# Side-chain substitutions in a minibinder against a Gemmatimonadota cytochrome c

The target is a cytochrome c from Gemmatimonadota, possibly a single domain of the full protein.

Target sequence: MFRSRHLALAVACFLPTALLAQDKPKVTAASPEAAGEYLMIVGSCHDCHTAGWTESKGKIAKDDQLTGNPVGFKGPWGTVYGKNLRTIAARQSEDHWVHVLQTADGGEGDLPMPWHNTAMMTEEDLRNLYKYTKSLGAKVGARIPRNAKPGMQPQGQYIDLSTQGAAAPADTTKKP

Starting binder, 63 residues forming two helices: SLSEKEILQLHLDEIKRMKADAIADVRKNSKGKLSKEETEKTVKYVRNAYDIKIEYIERLLAQ

Structure prediction before any mutation:
């Protein structure tokens, strides 16, 4: 039906709604919060946003999760400290959370925050991250030091990532 | 068309491969830059980061 494919430009503005409606990848779980919990773990969000996460092999009580990390990550980007996501989720709408993760409109710069990865996540996945984080409730954690620019002395403890890969971490914690 | 368990198993297999590659990269890129002790601390950190995800997915598969 060659001509109906060409003529189906009117039908094909909905053509093929089936082709445009190709199944998007999605995480299926018992609830939005369960999907968000899974995504936080496999997406490695806790590494920077939960104090002691990697060092303890993830053995952090749920009520202490996602309150930020007072130990920073040093590399070519300087030294960056992971923010408290629970206070952020308490202050941001779900739509603003999604916007920030899609566009990096809450931060700039190089890794370690993988904005390129969050920009590739589906909107539903980003909303489920929000719903999970919100379900934990607001909690103030340890004071989070200010980021330090490349070449500047950080004001708190950090793990040195300068030697991992081209900028890989050394598992050394240093205090200025 | 893949079941949930089949999808999780594919993720698990990929994460295990990524773990092996990441550890090898740490050892390669630390040569001549870090002491042996510093290298193994970095390897332990990277291993822990991957093992968290591996152990989590293994728990999900066991349900």

The site combines helical target residues, including Y38, I41, V42, W53 and T54, with loops bearing S44, K57, T163 and Q164. All structures and binding effects here are computed rather than measured, and may be mistaken.

Each round alters the best design so far. Residues belong to the binder unless identified as the target's.

## Round 1: I52->V and Y56->W

On helix 2, I52 rests against target W53, K57 and G58, and Y56 against target Y38 and I41. The double substitution is predicted to bind worse and is dropped. No reliable binding pose emerges, and the two effects cannot be separated.

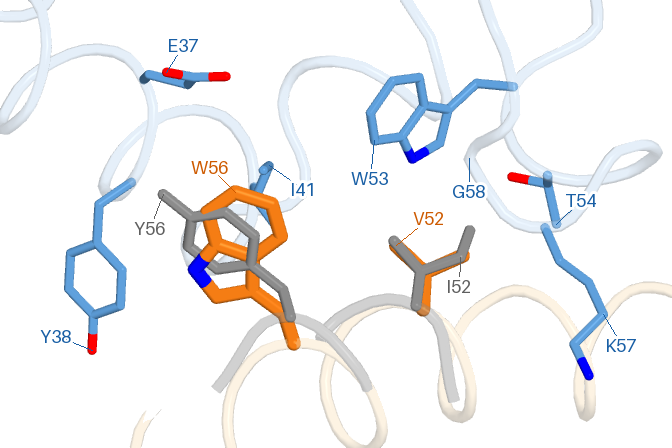
I52->V and Y56->W (old side chains gray, new orange), with target residues including Y38, I41, W53 and K57 in blue. Each close-up shows one of several predicted models, with close polar atoms joined by dashes; only those that persist from model to model count as bonds in the text.

## Round 2: K53->T

K53, on helix 2, lies against target I41 and V42 and hydrogen-bonds to target S44. With threonine, predicted binding is worse, so lysine stays. The complex cannot be modelled confidently, but threonine is probably too short to reach these partners.

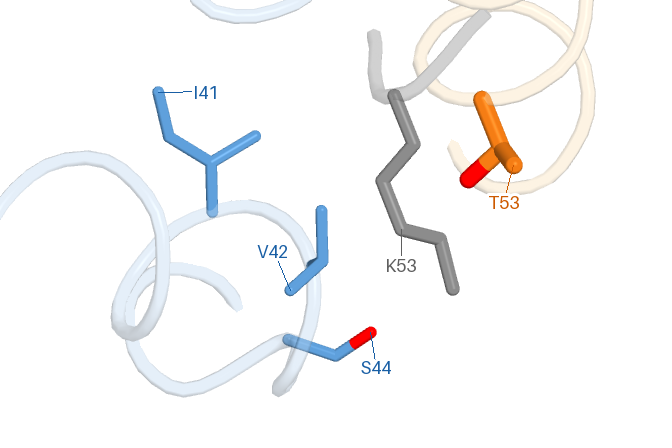
K53->T beside target I41, V42 and S44.

## Round 3: E4->K and E55->K

E4 on helix 1 grazes target T28 and A29, while E55 on helix 2 forms a salt bridge with target K57. The pair is predicted to bind worse and is discarded. Its placement is uncertain; repulsion between K55 and target K57 is plausible, though neither charge reversal is tested alone.

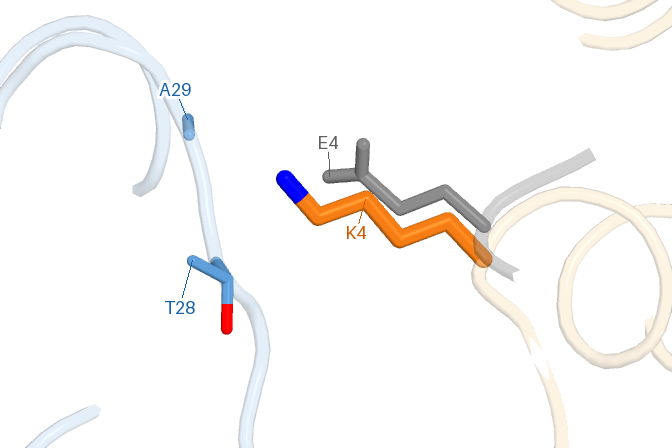
E4->K near target T28 and A29.

## Round 4: D25->I and T42->N

D25 on helix 1 has no consistent target contact, and T42 on helix 2 only brushes target A170 and D171. This variant is predicted to bind far better, and both substitutions carry forward.

I25 now packs against target Q164, and N42 lightly touches target T163, which packs with V26 instead of L34. Replacing a charge with a nonpolar surface may help seat this target loop, although either substitution could be responsible.

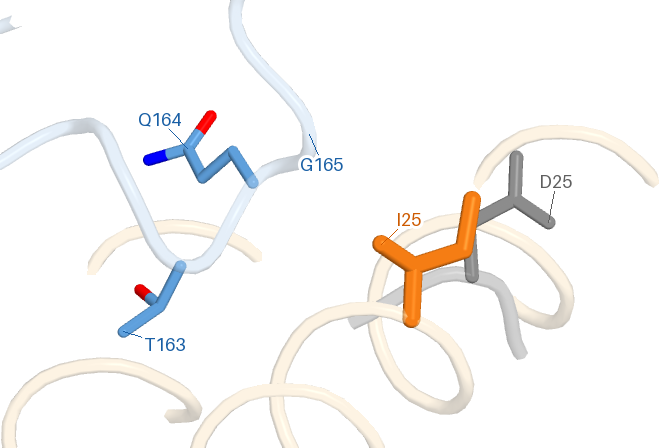
D25->I beside target T163, Q164 and G165.

## Round 5: A49->M

A49, on helix 2, makes marginal contact with target D47 and T54. Methionine makes predicted binding far worse and is rejected. M49 meets target T54 and the binder shifts: N42 gains a hydrogen bond to target Q164, but I25 and V26 lose their packing on that loop. The position seems to lack room for a long side chain.

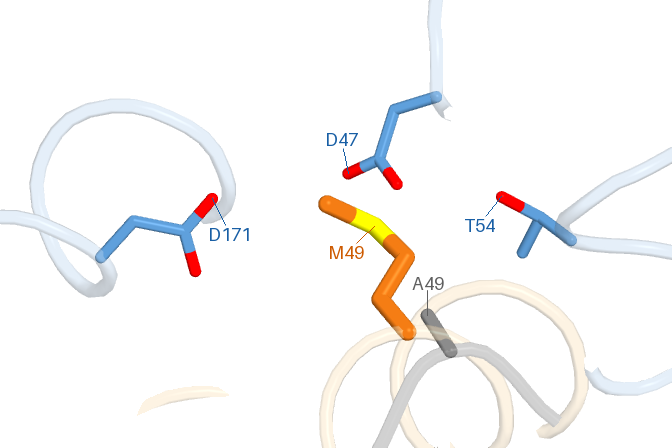
A49->M with target D47, T54 and D171.

## Round 6: L34->K

L34, in the binder's connecting loop, now only skims target T163. The lysine variant is predicted to bind about equally well, and leucine remains. K34 packs against target T163, a contact that apparently adds little.

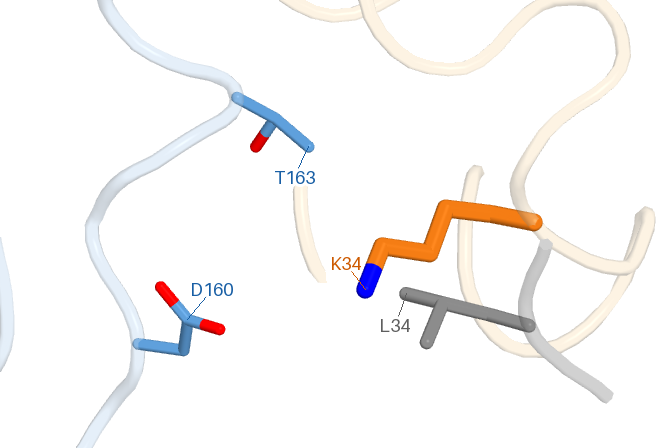
L34->K near target D160 and T163.

## Round 7: K53->H and E55->K

K53 hydrogen-bonds to target S44, and E55 pairs with target K57. Changing both gives a design predicted to bind far worse, so neither substitution is kept. There is no dependable pose, but losing two polar interactions would fit rounds 2 and 3.

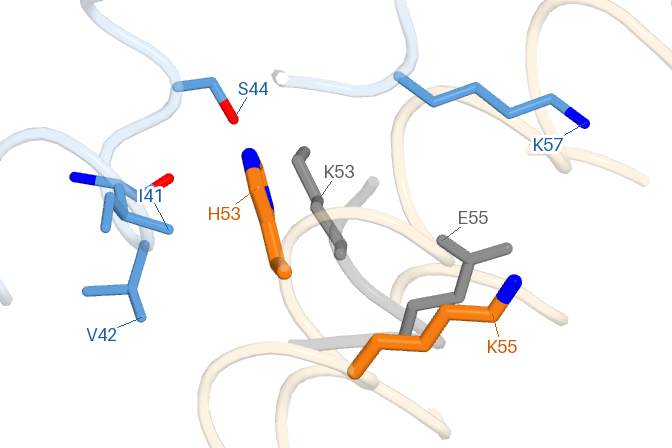
K53->H and E55->K with target I41, V42, S44 and K57.

## Round 8: Y56->M

In the best design so far, Y56 covers target Y38, I41 and V42. Predicted binding is far worse with methionine, and tyrosine stays. The binder cannot be placed with confidence; a flexible chain may be a poor replacement for tyrosine's broad ring on this hydrophobic patch.

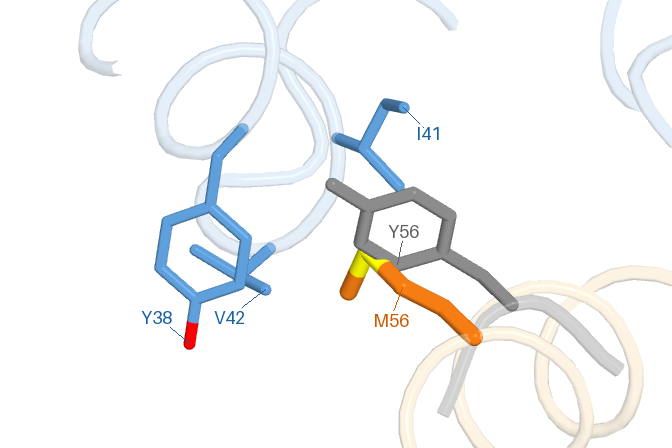
Y56->M beside target Y38, I41 and V42.

## Round 9: V46->E and Y56->F

V46, on helix 2, contacts target Q164, while Y56 sits on the hydrophobic patch. Together the substitutions are predicted to bind worse and are set aside.

Both new residues keep their predecessors' partners, but I25 loses target Q164 and V26 loses target T163. Glutamate may disturb packing at that loop, though the missing tyrosine hydroxyl could also matter.

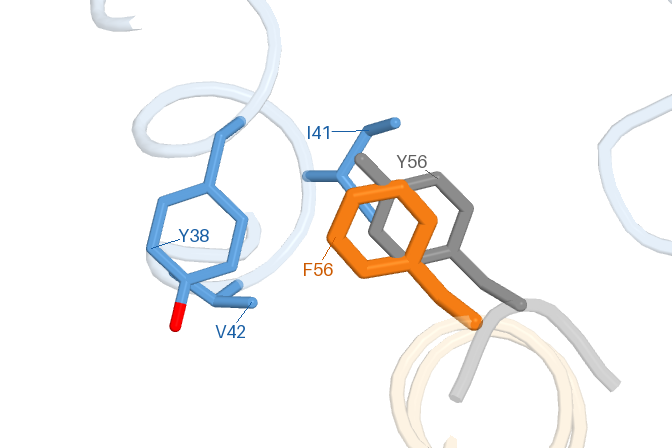
Y56->F with target Y38, I41 and V42.

## Round 10: E55->L

E55, the salt-bridge partner of target K57, now changes alone. The variant is predicted to bind far worse, so glutamate is retained. L55 finds no stable contact, suggesting that the charge pair is what makes this position valuable.

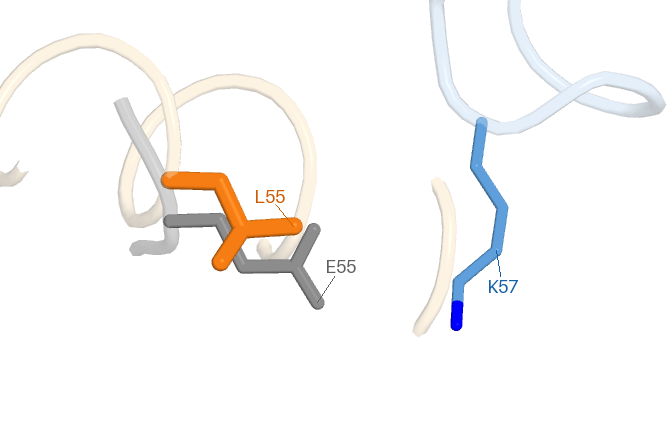
E55->L near target K57.

## Round 11: I52->V

I52, against target W53, K57 and G58, is shortened by one carbon. The result is predicted to bind better and becomes the best design so far.

V52 keeps the same partners, so the contacts do not explain the gain; a smaller residue may simply fit more comfortably. This points to Y56->W as the liability in round 1, although the surrounding sequence differed.

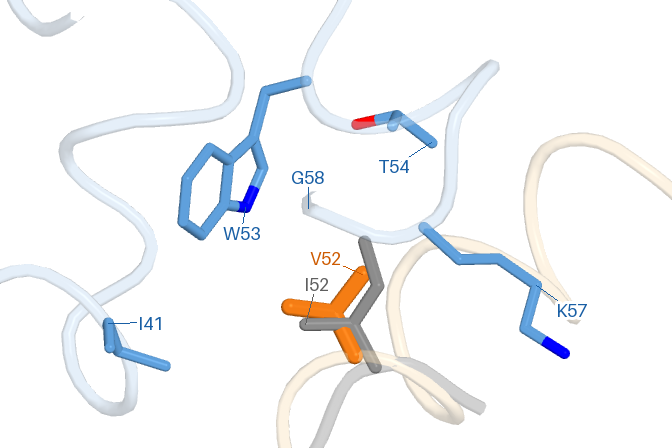
I52->V among target I41, W53, T54, K57 and G58.

## Round 12: I7->T

I7, on helix 1, lacks any persistent target contact. With threonine the design is predicted to bind better, and the substitution carries forward.

T7 packs against target P25 in a shifted pose. H11 gains contact with target Y38 and K53 forms a salt bridge with target D47, while V52 leaves target G58. The benefit may owe as much to this repositioning as to threonine's own contact.

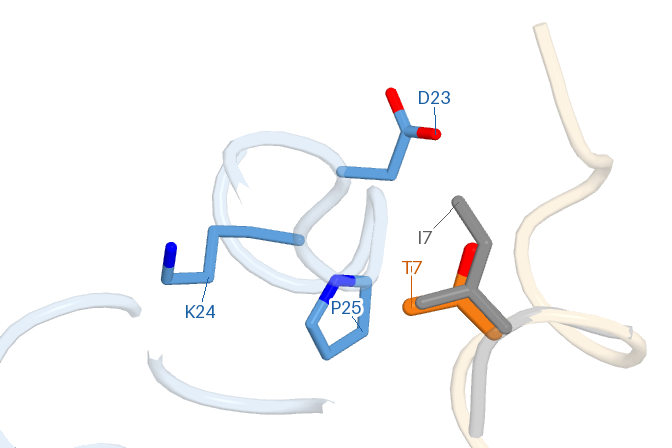
I7->T near target D23, K24 and P25, with the old binder superimposed on the new pose.

## Round 13: M18->S and V52->F

M18 on helix 1 lies against target F14 and P16, and V52 against target W53 and K57. Predicted binding becomes far worse, and both substitutions are dropped.

S18 scarcely reaches target P16. F52 adds contacts with target I41 and G58, but N48 loses its hydrogen bond to the target T54 backbone and V26 leaves target T163. Lost packing at position 18, crowding at 52, or both could be responsible.

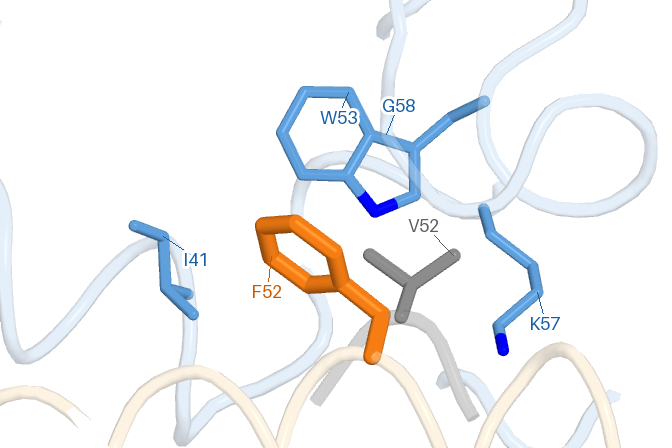
V52->F among target I41, W53, K57 and G58.

## Round 14: Y50->L

Y50, on helix 2, hydrogen-bonds to the backbone of target A10. Leucine leaves predicted binding essentially unchanged and is not adopted. L50 has no lasting contact, but L2 now meets target P25 and E4 hydrogen-bonds to target T28, perhaps compensating.

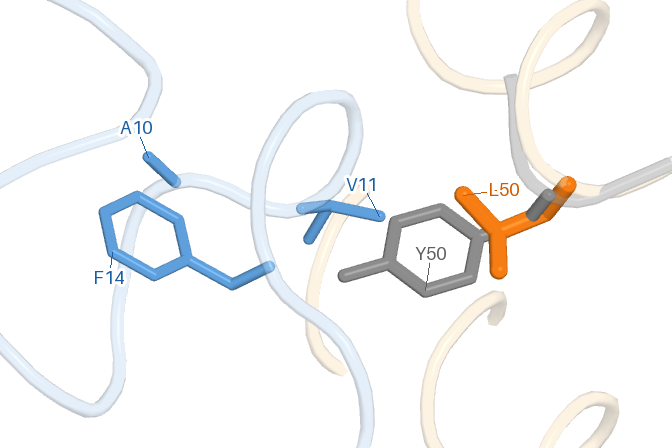
Y50->L near target A10, V11 and F14.

## Round 15: H11->S

H11, on helix 1, nestles against target A18, L19 and Y38, hydrogen-bonding to the last. The serine variant is predicted to bind far worse, so histidine stays.

S11 holds none of these contacts and the binder moves, separating Y56 from target V42 and breaking K53's salt bridge with target D47. Histidine probably helps orient the whole binder.

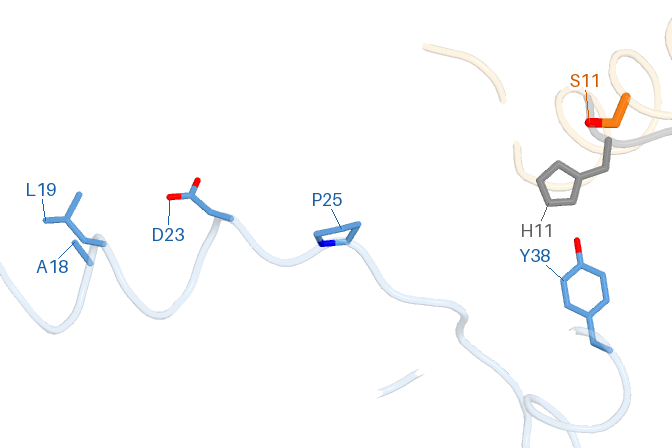
H11->S with target A18, L19, D23, P25 and Y38.

## Round 16: E14->M

E14, on helix 1, touches target P16 and T17, with hydrogen bonds to the latter's side chain and backbone. Predicted binding is about the same with methionine, and glutamate is kept. M14 lies against target L19 instead, so nonpolar packing may offset the lost bonds.

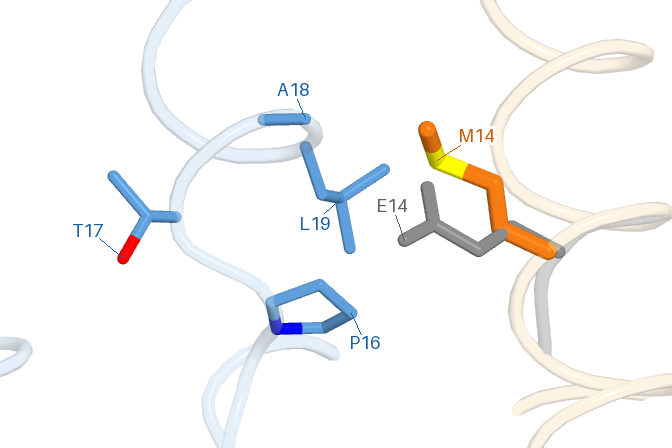
E14->M beside target P16, T17, A18 and L19.

## Round 17: V52->E

V52 sits against target W53 and K57. Glutamate here is predicted to bind far worse and is rejected.

E52 keeps both partners and hydrogen-bonds to target W53, but approaches the negatively charged target D47. The binder shifts, breaking the hydrogen bonds from N48 to target T54 and from K53 to target S44. Charge repulsion likely outweighs the new bond.

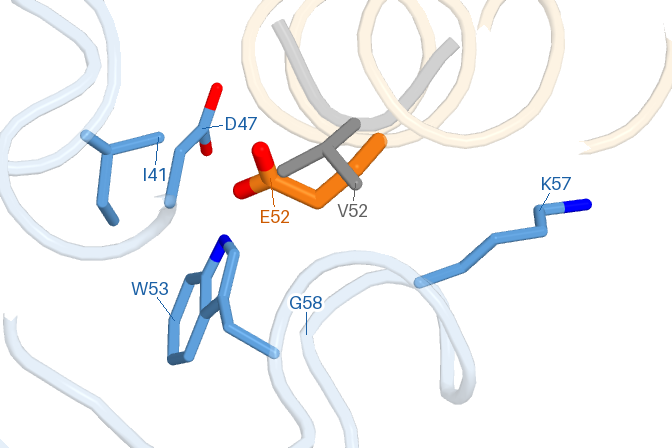
V52->E among target I41, D47, W53, K57 and G58.

## The final design

The best design overall comes from round 12 and carries I7->T, D25->I, T42->N and I52->V. It is predicted to bind far better than the start, with a confidently modelled interface.

Final sequence: SLSEKETLQLHLDEIKRMKADAIAIVRKNSKGKLSKEETEKNVKYVRNAYDVKIEYIERLLAQ

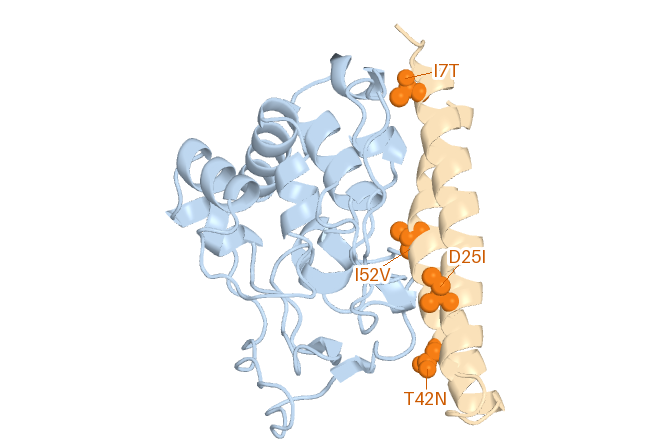
The final complex, with the target pale blue, the binder pale orange and side chains that differ from the start as orange spheres.

## What this target wants from a binder

On helix 2, the predictions favor tyrosine at 56 over target Y38, I41 and V42, with complementary charges nearby: glutamate at 55 for target K57, and lysine at 53 for target S44 and D47. Compact nonpolar residues suit the region around target W53 and T54, with alanine at 49 and valine at 52.

On helix 1, they favor histidine at 11 against target Y38 and threonine at 7 against target P25. Isoleucine at 25, tested only together with asparagine at 42 on helix 2, is favored beside target T163 and Q164. Positions 14, 34 and 50 each tolerate the one alternative tried.

The predictions disfavor bulk at 49, negative charge near target D47, removing the charge at 53 or 55, and losing the ring at 11 or 56. A new local contact appears to offer little when it displaces the binder from its other partners.